# Nanobody design against an ESAT-6-like protein from Eubacteriales

Target sequence: MAGQIRVTPEFLDLASSRMDAKIEEYQHLYTRLYEEIDRLSGSWQGKDHQAFVDQIRGFEGDFVKMAQLMREYSLYLKQSANAYRETQEQVCLASRRLQN

Starting nanobody: QVQLQESGGGSVQPGGSLTLSCAASGYTFRIYDMGWFRQAPGKENEGVAAIDAIDGSTTYADSVKGRFTISRDNAKDTVYLRMNSLKPEDTAIYYCASGLHGLDRRGEWRYWGQGTQVTVSS

Computed backbone of the complex, before any changes:
């Protein structure tokens, strides 16, 4: 028998939790990047250095925006799990009424 | 050099208000969560308020909820704590901090200010 993939509210909750862990890893990674750039700014001089620093600082908002989008996806997974639970409950209640 | 410089502390009567400011420099302020912590005499350091770097959501200790408001200005690299309806129990040294996690994970707050005294007495 080939296996079946079943989407359950518990599976969606787990996927959301795994996504949250990846968001934390991503945030730590770009934080370390900017810590290195800040350290280099303290010891690197010249006009080429300033242009490089200005360009890199222009990306900090993009990293944060991506992290925000990932959080929105994680929230969507949690909300989908809740909606799935509510749908299961309504189907169960409707089935009981039809049997009566 | 990373610096967090608090200001705005002082003495007020119960029911009064103060606004603390914390100016940050020497690092990439925008990517860090910011928080306020306090330590009263003879007590442990406790978290007061935090504001998330990613979405700006805020967290407060139960003892200050509804009275204190944290905010940040990423253009000025500054975080604020507006404190209303102050009580004698709010008397403490208040510290600004930069980190990546909420109030209950104090070990994850990397940079700390020197603190500013807030005194609430009759």
């Amino acid at each position: 028998m080939a296996g079946q993939i079943r989407v359950t509210p518990e599976f969606l909750d787990l996927a959301s939790s795994r996504m949250d862990a990846k968001i934390e890893e991503y945030q730590h990674l770009y934080t370390r990047l900017y810590e290195e750039i800040d350290r280099l700014s303290g010891s690197w001089q010249g006009k080429d250095h300033q242009a490089f620093v200005d360009q890199i600082r222009g990306f900090e908002g993009d990293f944060v925006k991506m992290a925000q989008l990932m959080r929105e996806y994680s929230l969507y997974l949690k909300q989908s799990a809740n909606a799935y639970r509510e749908t299961q409950e309504q189907v169960c209640l409707a089935s009981r009424r039809l049997q009566n | 050099q990373v610096q967090l410089q608090e200001s705005g502390g002082g003495s007020v009567q119960p029911g009064g208000s103060l606004t603390l400011s914390c100016a940050a420099s020497g690092y990439t302020f925008r990517i860090y969560d910011m928080g306020w912590f306090r330590q009263a005499p003879g007590k442990e350091n406790e978290g007061v308020a935090a504001i998330d770097a990613i979405d700006g959501s805020t967290t407060y200790a139960d003892s200050v909820k509804g009275r204190f408001t944290i905010s940040r200005d990423n253009a000025k690299d500054t975080v604020y704590l507006r404190m209303n309806s102050l009580k004698p129990e709010d008397t403490a040294i208040y510290y600004c901090a930069s980190g990546l996690h909420g109030l209950d994970r104090r070990g994850e707050w990397r940079y700390w200010g020197q603190g500013t005294q807030v005194t609430v007495s009759s």

The site on this ESAT-6-like protein is helical, formed by target residues I23 to D38 and E60 to L75. It mixes nonpolar surface (Y30, Y34, V64, A67) with acidic groups (E24, E35, D38, E60) and the basic R71. All structures and outcomes below come from a structural model and remain unverified by experiment. Numbering is sequential along each chain, with no antibody numbering scheme, and residues belong to the nanobody unless marked as the target's.

In the starting CDR1, T28 hydrogen-bonds to target D38 and R57, R30 rests on target V64, I31 lies against target Y30, T31 and Y34, and Y32 hydrogen-bonds to target E35. In CDR2, I54 meets target Q27, A67, Q68 and R71, while D52 and D55 form salt bridges with that arginine. In CDR3, L100 covers target Q27, H28 and T31, H101 hydrogen-bonds to target E24, and R110 pairs with target E35.

Step 1. D33N with Y111W gives a better predicted binder than the start. D33 only grazes target Q27, and the asparagine has no lasting contact, while position 111 brushes target E35 with either ring. I31 gains contact with target V64. Removing a negative charge near an acidic surface may help, but the direct contacts explain little. Both mutations are carried forward.

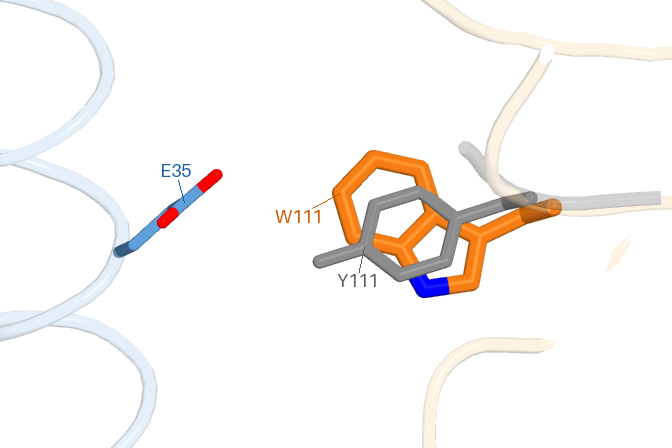
Y111W beside target E35, with the old side chain in gray, the new one in orange and target residues in blue. Only one of the repeated predictions is pictured each time, with dashes for its possible hydrogen bonds; only those that persist from model to model count as bonds in the text.

Step 2. R30Y and Y32H are expected to reduce affinity sharply relative to the best design so far. R30, which now lies against target E60, loses a positive charge suited to that neighbor. Histidine at 32 is shorter than the tyrosine that reaches target E35. The model finds no reliable binding pose, so either loss could be responsible.

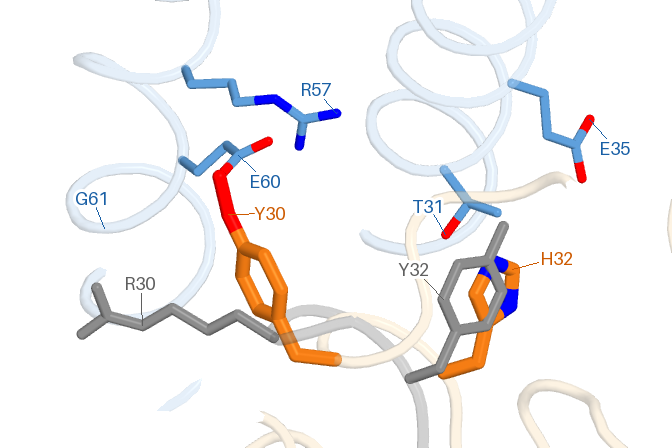
R30Y and Y32H with target T31, E35, R57, E60 and G61.

Step 3. With I31D, Y32F and I54V, the nanobody is expected to be a much weaker binder. It no longer docks convincingly. Aspartate brings a charge to the largely nonpolar patch of target Y30, T31, Y34 and V64, phenylalanine lacks the hydroxyl for bonding to target E35, and valine offers less surface to target A67 and its neighbors. Each is a plausible cost.

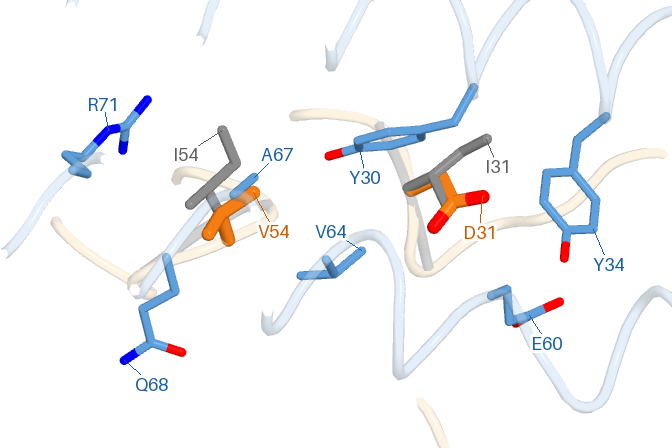
I31D and I54V laid onto the earlier pose, with target Y30, Y34, E60, V64, A67, Q68 and R71.

Step 4. I31V plus R110Y makes a far poorer predicted binder. Valine trims the side chain lying against target Y30 and Y34, and tyrosine cannot replace the salt bridge from R110 to target E35. The variant has no well-defined pose from which to separate these effects.

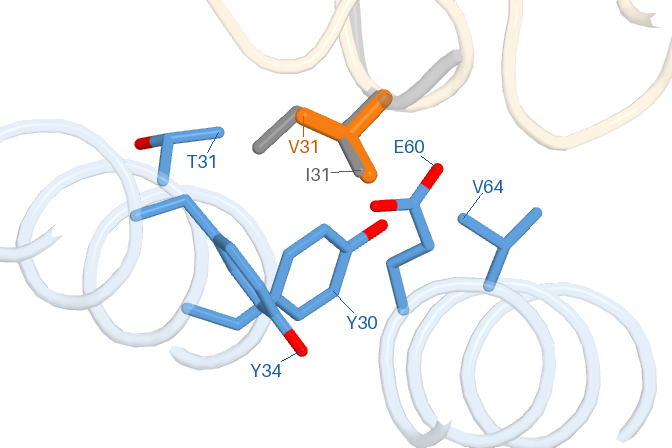
I31V superimposed on the earlier pose, near target Y30, T31, Y34, E60 and V64.

Step 5. T28I, I54N and D55E together are expected to reduce affinity greatly. The placement of the nanobody becomes uncertain. Isoleucine removes the hydroxyl that T28 offers target D38 and R57, and asparagine makes the contact around target A67 polar. Glutamate keeps the charge that pairs with target R71, though its extra length may alter the geometry.

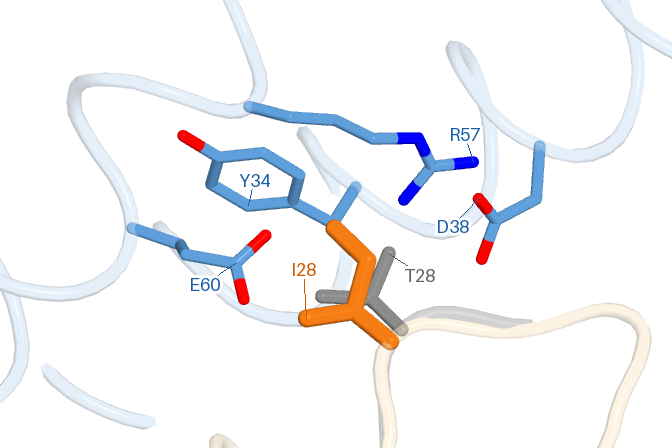
T28I laid onto the earlier pose, with target Y34, D38, R57 and E60.

Step 6. I31L and H101S are expected to enhance affinity. Leucine keeps the contacts with target Y30, T31 and Y34 but leaves target V64. H101 has already lost its steady hold on the target, and serine makes none either. Elsewhere, the I54 backbone gains a hydrogen bond to target Q68, while T28 stops packing against target Y34 and E60. This suggests that the nanobody seats slightly differently, though neither mutation can be credited alone. Both join the best design so far.

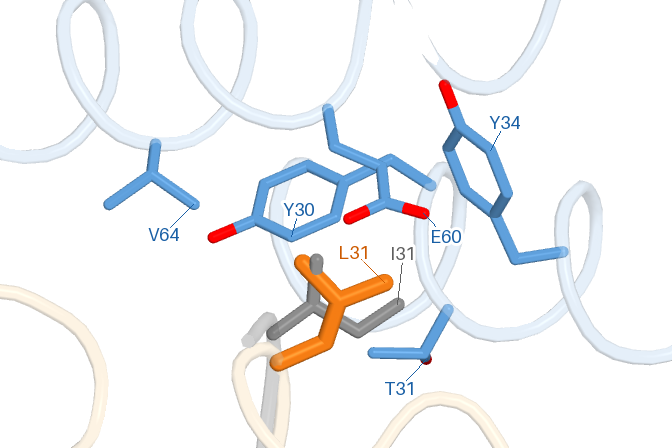
I31L among target Y30, T31, Y34, E60 and V64.

Step 7. The variant carrying Y27F and Y32P is a much poorer predicted binder. No dependable pose emerges. Y27 has only a glancing contact with target D38, so suspicion falls more on proline, which removes the ring against target T31 and the hydrogen bond to target E35, and may also distort CDR1.

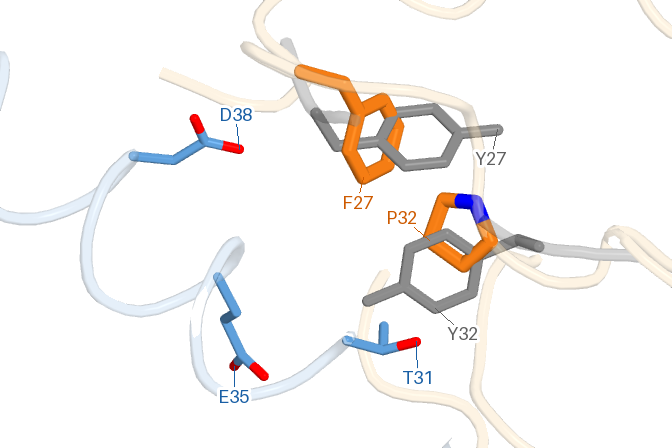
Y32P and Y27F with target T31, E35 and D38.

Step 8. Y27W, L100N and R110Q yield what is expected to be a far weaker binder. The tryptophan reaches target Y34, D38 and R57, hydrogen-bonding to D38, but T28 loses its own bonds to the latter two. N100 trades packing on target H28 and T31 for hydrogen bonds, and Q110 gives up the salt bridge to target E35. The new polar contacts apparently do not repay these losses, perhaps because such groups must first shed bound water.

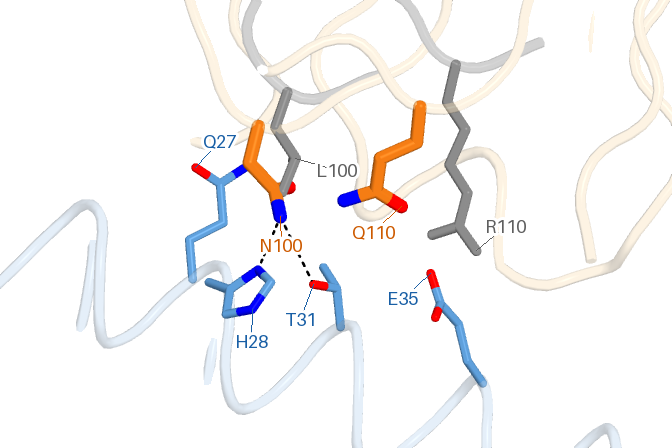
L100N and R110Q facing target Q27, H28, T31 and E35.

Step 9. A large reduction in affinity is expected from I54E, L100S and R106K. The model cannot settle on a bound arrangement. R106 has no stable contact, which points to the loss of the hydrophobic side chains. Glutamate at 54 would be near target R71, but it would also crowd D52 and D55 with like charge, and serine is too small to cover what L100 covers.

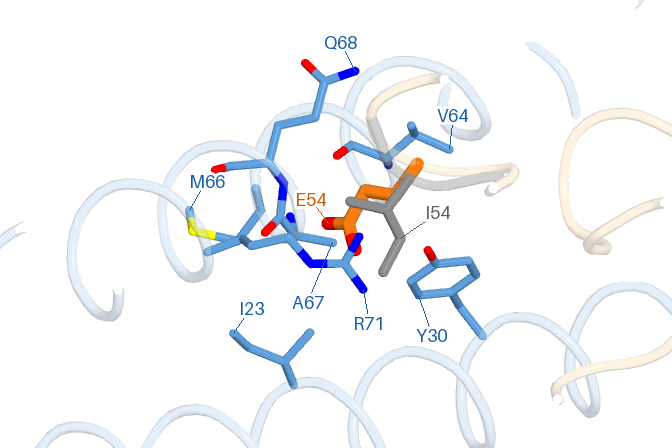
I54E placed on the earlier pose, with target I23, Y30, V64, M66, A67, Q68 and R71.

Step 10. R30K, L31F and L100F make a poorer predicted binder. Lysine forms a salt bridge with target E60, F31 extends to target E60 and V64 and bonds to target Q27 through its backbone, and F100 keeps the leucine's partners. T28, however, loses its hydrogen bonds to target D38 and R57. The bulkier rings may shift the loops, so that wider contact does not mean a better fit.

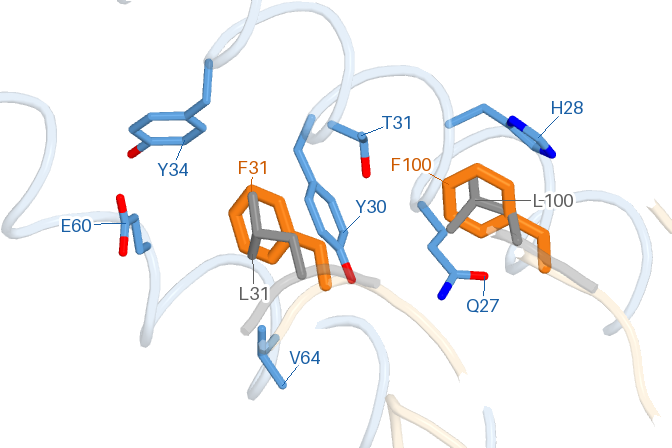
L31F and L100F with target Q27, H28, Y30, T31, Y34, E60 and V64.

Step 11. Y32W with R106S is expected to leave affinity about unchanged. Tryptophan still lies on target T31 and replaces the hydrogen bond to target E35 with packing against it. Position 106 has no persistent contact before or after. A large aromatic ring thus seems able to serve at 32 without that bond. Neither mutation is kept.

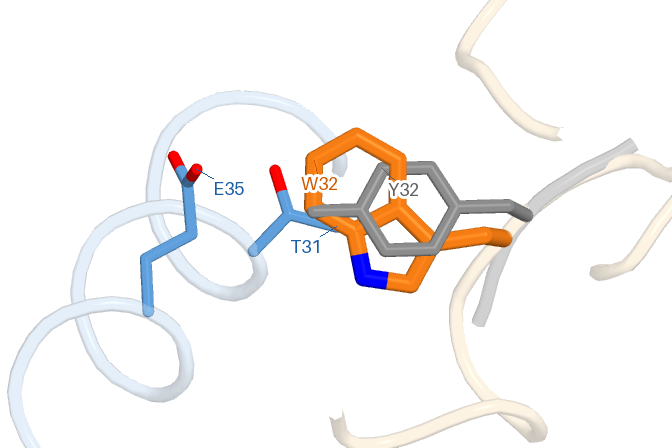
Y32W beside target T31 and E35.

Step 12. After T28N and D55Q, the nanobody is expected to be a much weaker binder. Its pose is unresolved. Asparagine changes the reach of the group bonding to target D38 and R57, and glutamine removes a charge paired with target R71. Positions 28 and 55 also change together in step 5, so their contributions remain entangled.

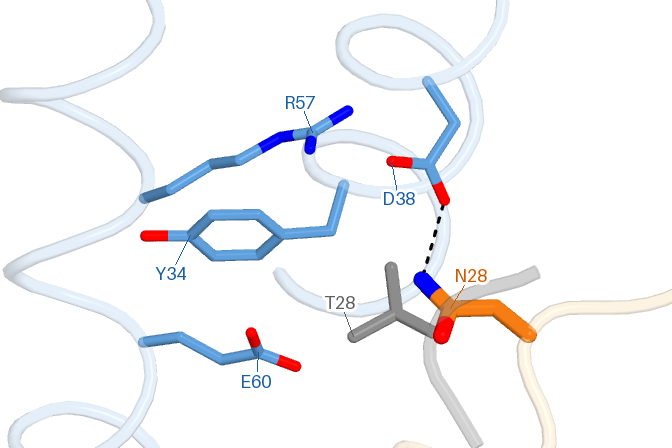
T28N with target Y34, D38, R57 and E60.

Step 13. A53V, I54L and G102P produce a better predicted binder. L54 keeps the contacts with target Q27, A67, Q68 and R71, including the backbone hydrogen bond. V53 only skims target Q27, and position 102 still has no steady partner. R30 gains a salt bridge to target E60, and L31 now touches that glutamate, although L31 leaves target Y30 and L100 leaves target T31. Proline may stiffen CDR3 and leucine may seat CDR2 more comfortably, but neither effect is isolated. All three mutations are carried forward.

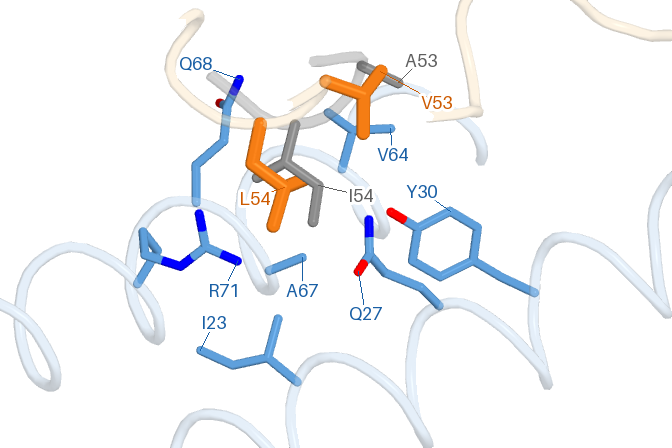
I54L and A53V with target I23, Q27, Y30, V64, A67, Q68 and R71.

Step 14. R30K and Y32H are expected to reduce affinity. Lysine retains the salt bridge to target E60 but loses the arginine's packing there. Histidine stays on target T31 and no longer engages target E35. Since tryptophan is tolerated in step 11, reaching that glutamate may matter more than the type of contact, though the lysine could share the blame.

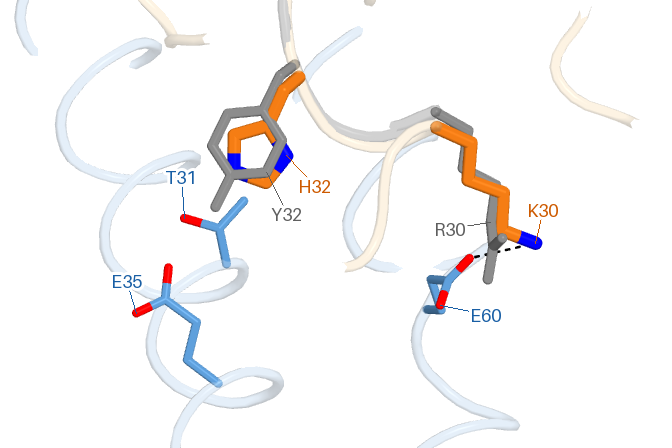
Y32H and R30K with target T31, E35 and E60.

Step 15. Combining L31F with L100P gives a far poorer predicted binder. F31 adds target Y30, Y34 and V64 to the leucine's partners, but proline abandons target Q27 and H28, and R30 loses its salt bridge to target E60. The drop exceeds that in step 10, consistent with a need for a sizable hydrophobic side chain at 100, or with proline bending CDR3 unfavorably.

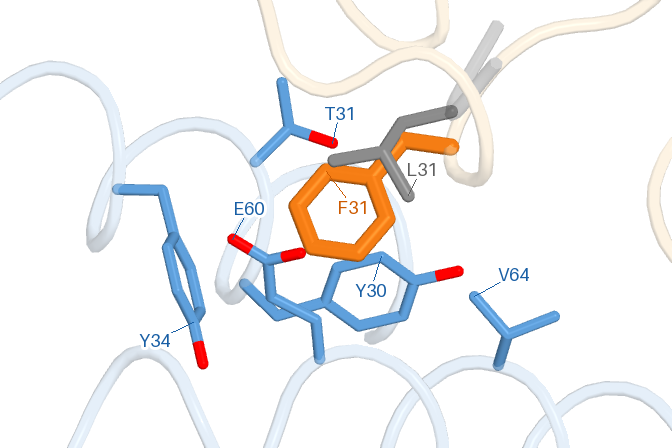
L31F against target Y30, T31, Y34, E60 and V64.

Step 16. Y32S and E108V are expected to make a much weaker binder. Serine keeps a hydroxyl but loses contact with both target T31 and E35. Valine removes a negative charge close to target E24, which in principle should help. The missing ring is therefore the likelier cause, although E108 could have a role in shaping its loop.

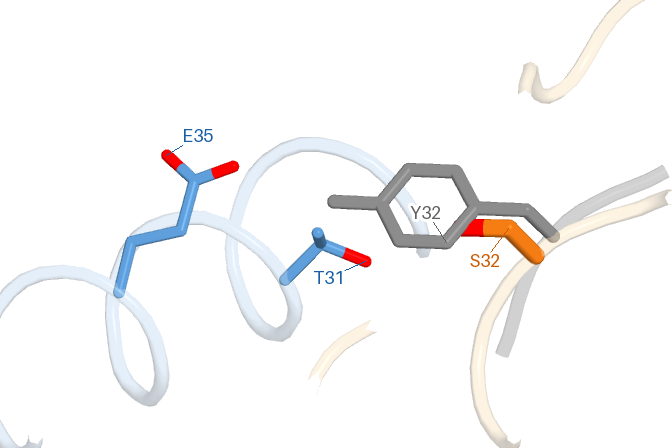
Y32S near target T31 and E35.

Step 17. L31F, this time with W111F, is a poorer predicted binder. F31 again spreads across target Y30, T31, Y34, E60 and V64, while position 111 loses only a faint contact with target E35. The contacts do not explain the decline. Every variant with F31 falls short, which suggests that leucine fits better, although phenylalanine is never tested alone.

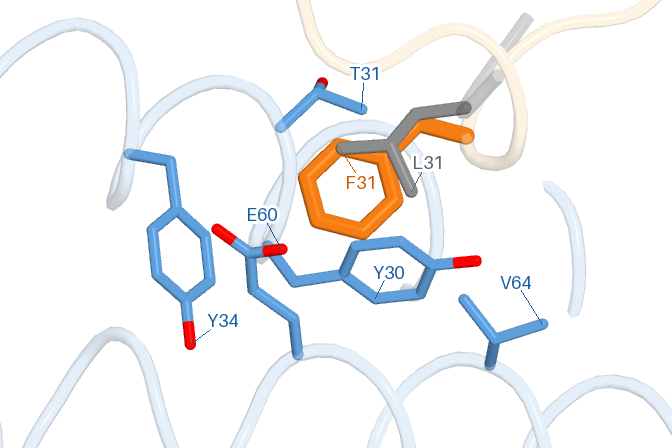
L31F with target Y30, T31, Y34, E60 and V64.

Step 18. L31S, D55S and R105Y are expected to reduce affinity steeply. No credible pose remains. The mutations strip away the leucine resting on target T31 and E60, the salt bridge from D55 to target R71, and another that R105 now makes with target E24. With all three loops affected, no single loss can be blamed.

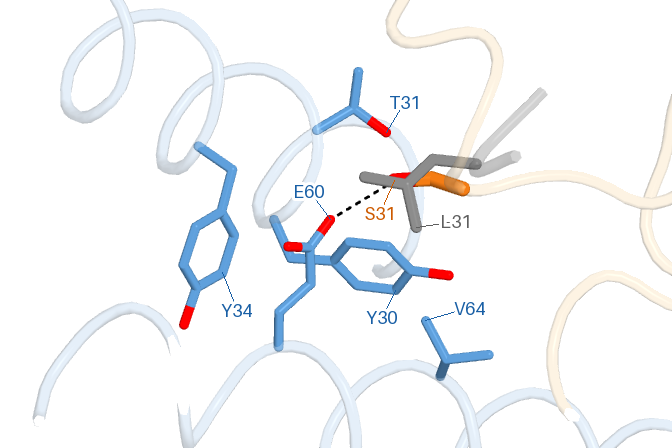
L31S with target Y30, T31, Y34, E60 and V64.

Step 19. L31I and L54I, which restore the starting isoleucines, give a far poorer predicted binder. I31 regains target Y30, Y34 and V64 but leaves target E60. I54 keeps the same packing partners without the backbone hydrogen bond to target Q68. T28 and L100 recover some contacts, yet the salt bridges from R30 to target E60 and from R105 to target E24 disappear. Isoleucine branches closer to the backbone than leucine, and that shape at one or both positions probably shifts how the nanobody sits.

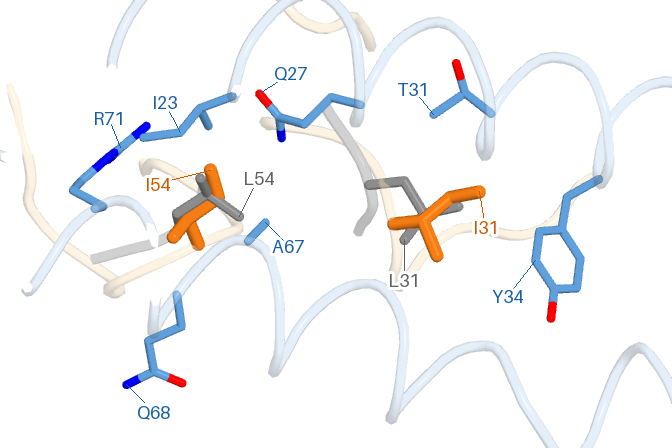
L54I and L31I with target I23, Q27, T31, Y34, A67, Q68 and R71.

The best design overall comes from step 13 and carries I31L, D33N, A53V, I54L, H101S, G102P and Y111W. It is expected to be a much stronger binder than the start, and its interface is modelled with confidence.

Final nanobody: QVQLQESGGGSVQPGGSLTLSCAASGYTFRLYNMGWFRQAPGKENEGVAAIDVLDGSTTYADSVKGRFTISRDNAKDTVYLRMNSLKPEDTAIYYCASGLSPLDRRGEWRWWGQGTQVTVSS

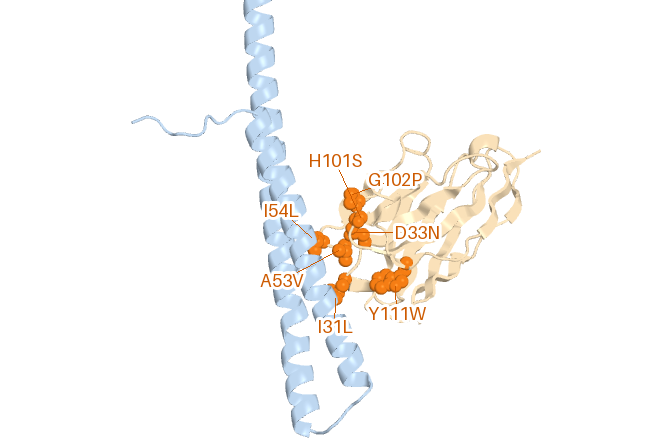
The final complex, with the target in pale blue, the nanobody in pale orange and side chains that differ from the start as orange spheres.

For this target, the predictions favor medium-sized hydrophobic side chains supported by complementary charges. Leucine is preferred at 31, against target T31 and E60, at 54, against target Q27, A67, Q68 and R71, and at 100, against target Q27 and H28. Position 32 is best served by a large aromatic, tyrosine or tryptophan, that reaches both target T31 and E35. Around these, the favored design pairs D52 and D55 with target R71, R30 with target E60, R105 with target E24 and R110 with target E35. Position 106 appears tolerant, and the repulsion between E108 and target E24 remains an open question.

The predictions argue against small, polar or charged replacements for the leucines, phenylalanine at 31, a return to isoleucine at both 31 and 54, proline at 32 or 100, small side chains at 32, and disrupting the salt bridges. Because every step changes several residues, these preferences are inferred from combinations. Across them, added contacts are a poor guide to predicted affinity when they come at the expense of the established packing and charge pairs.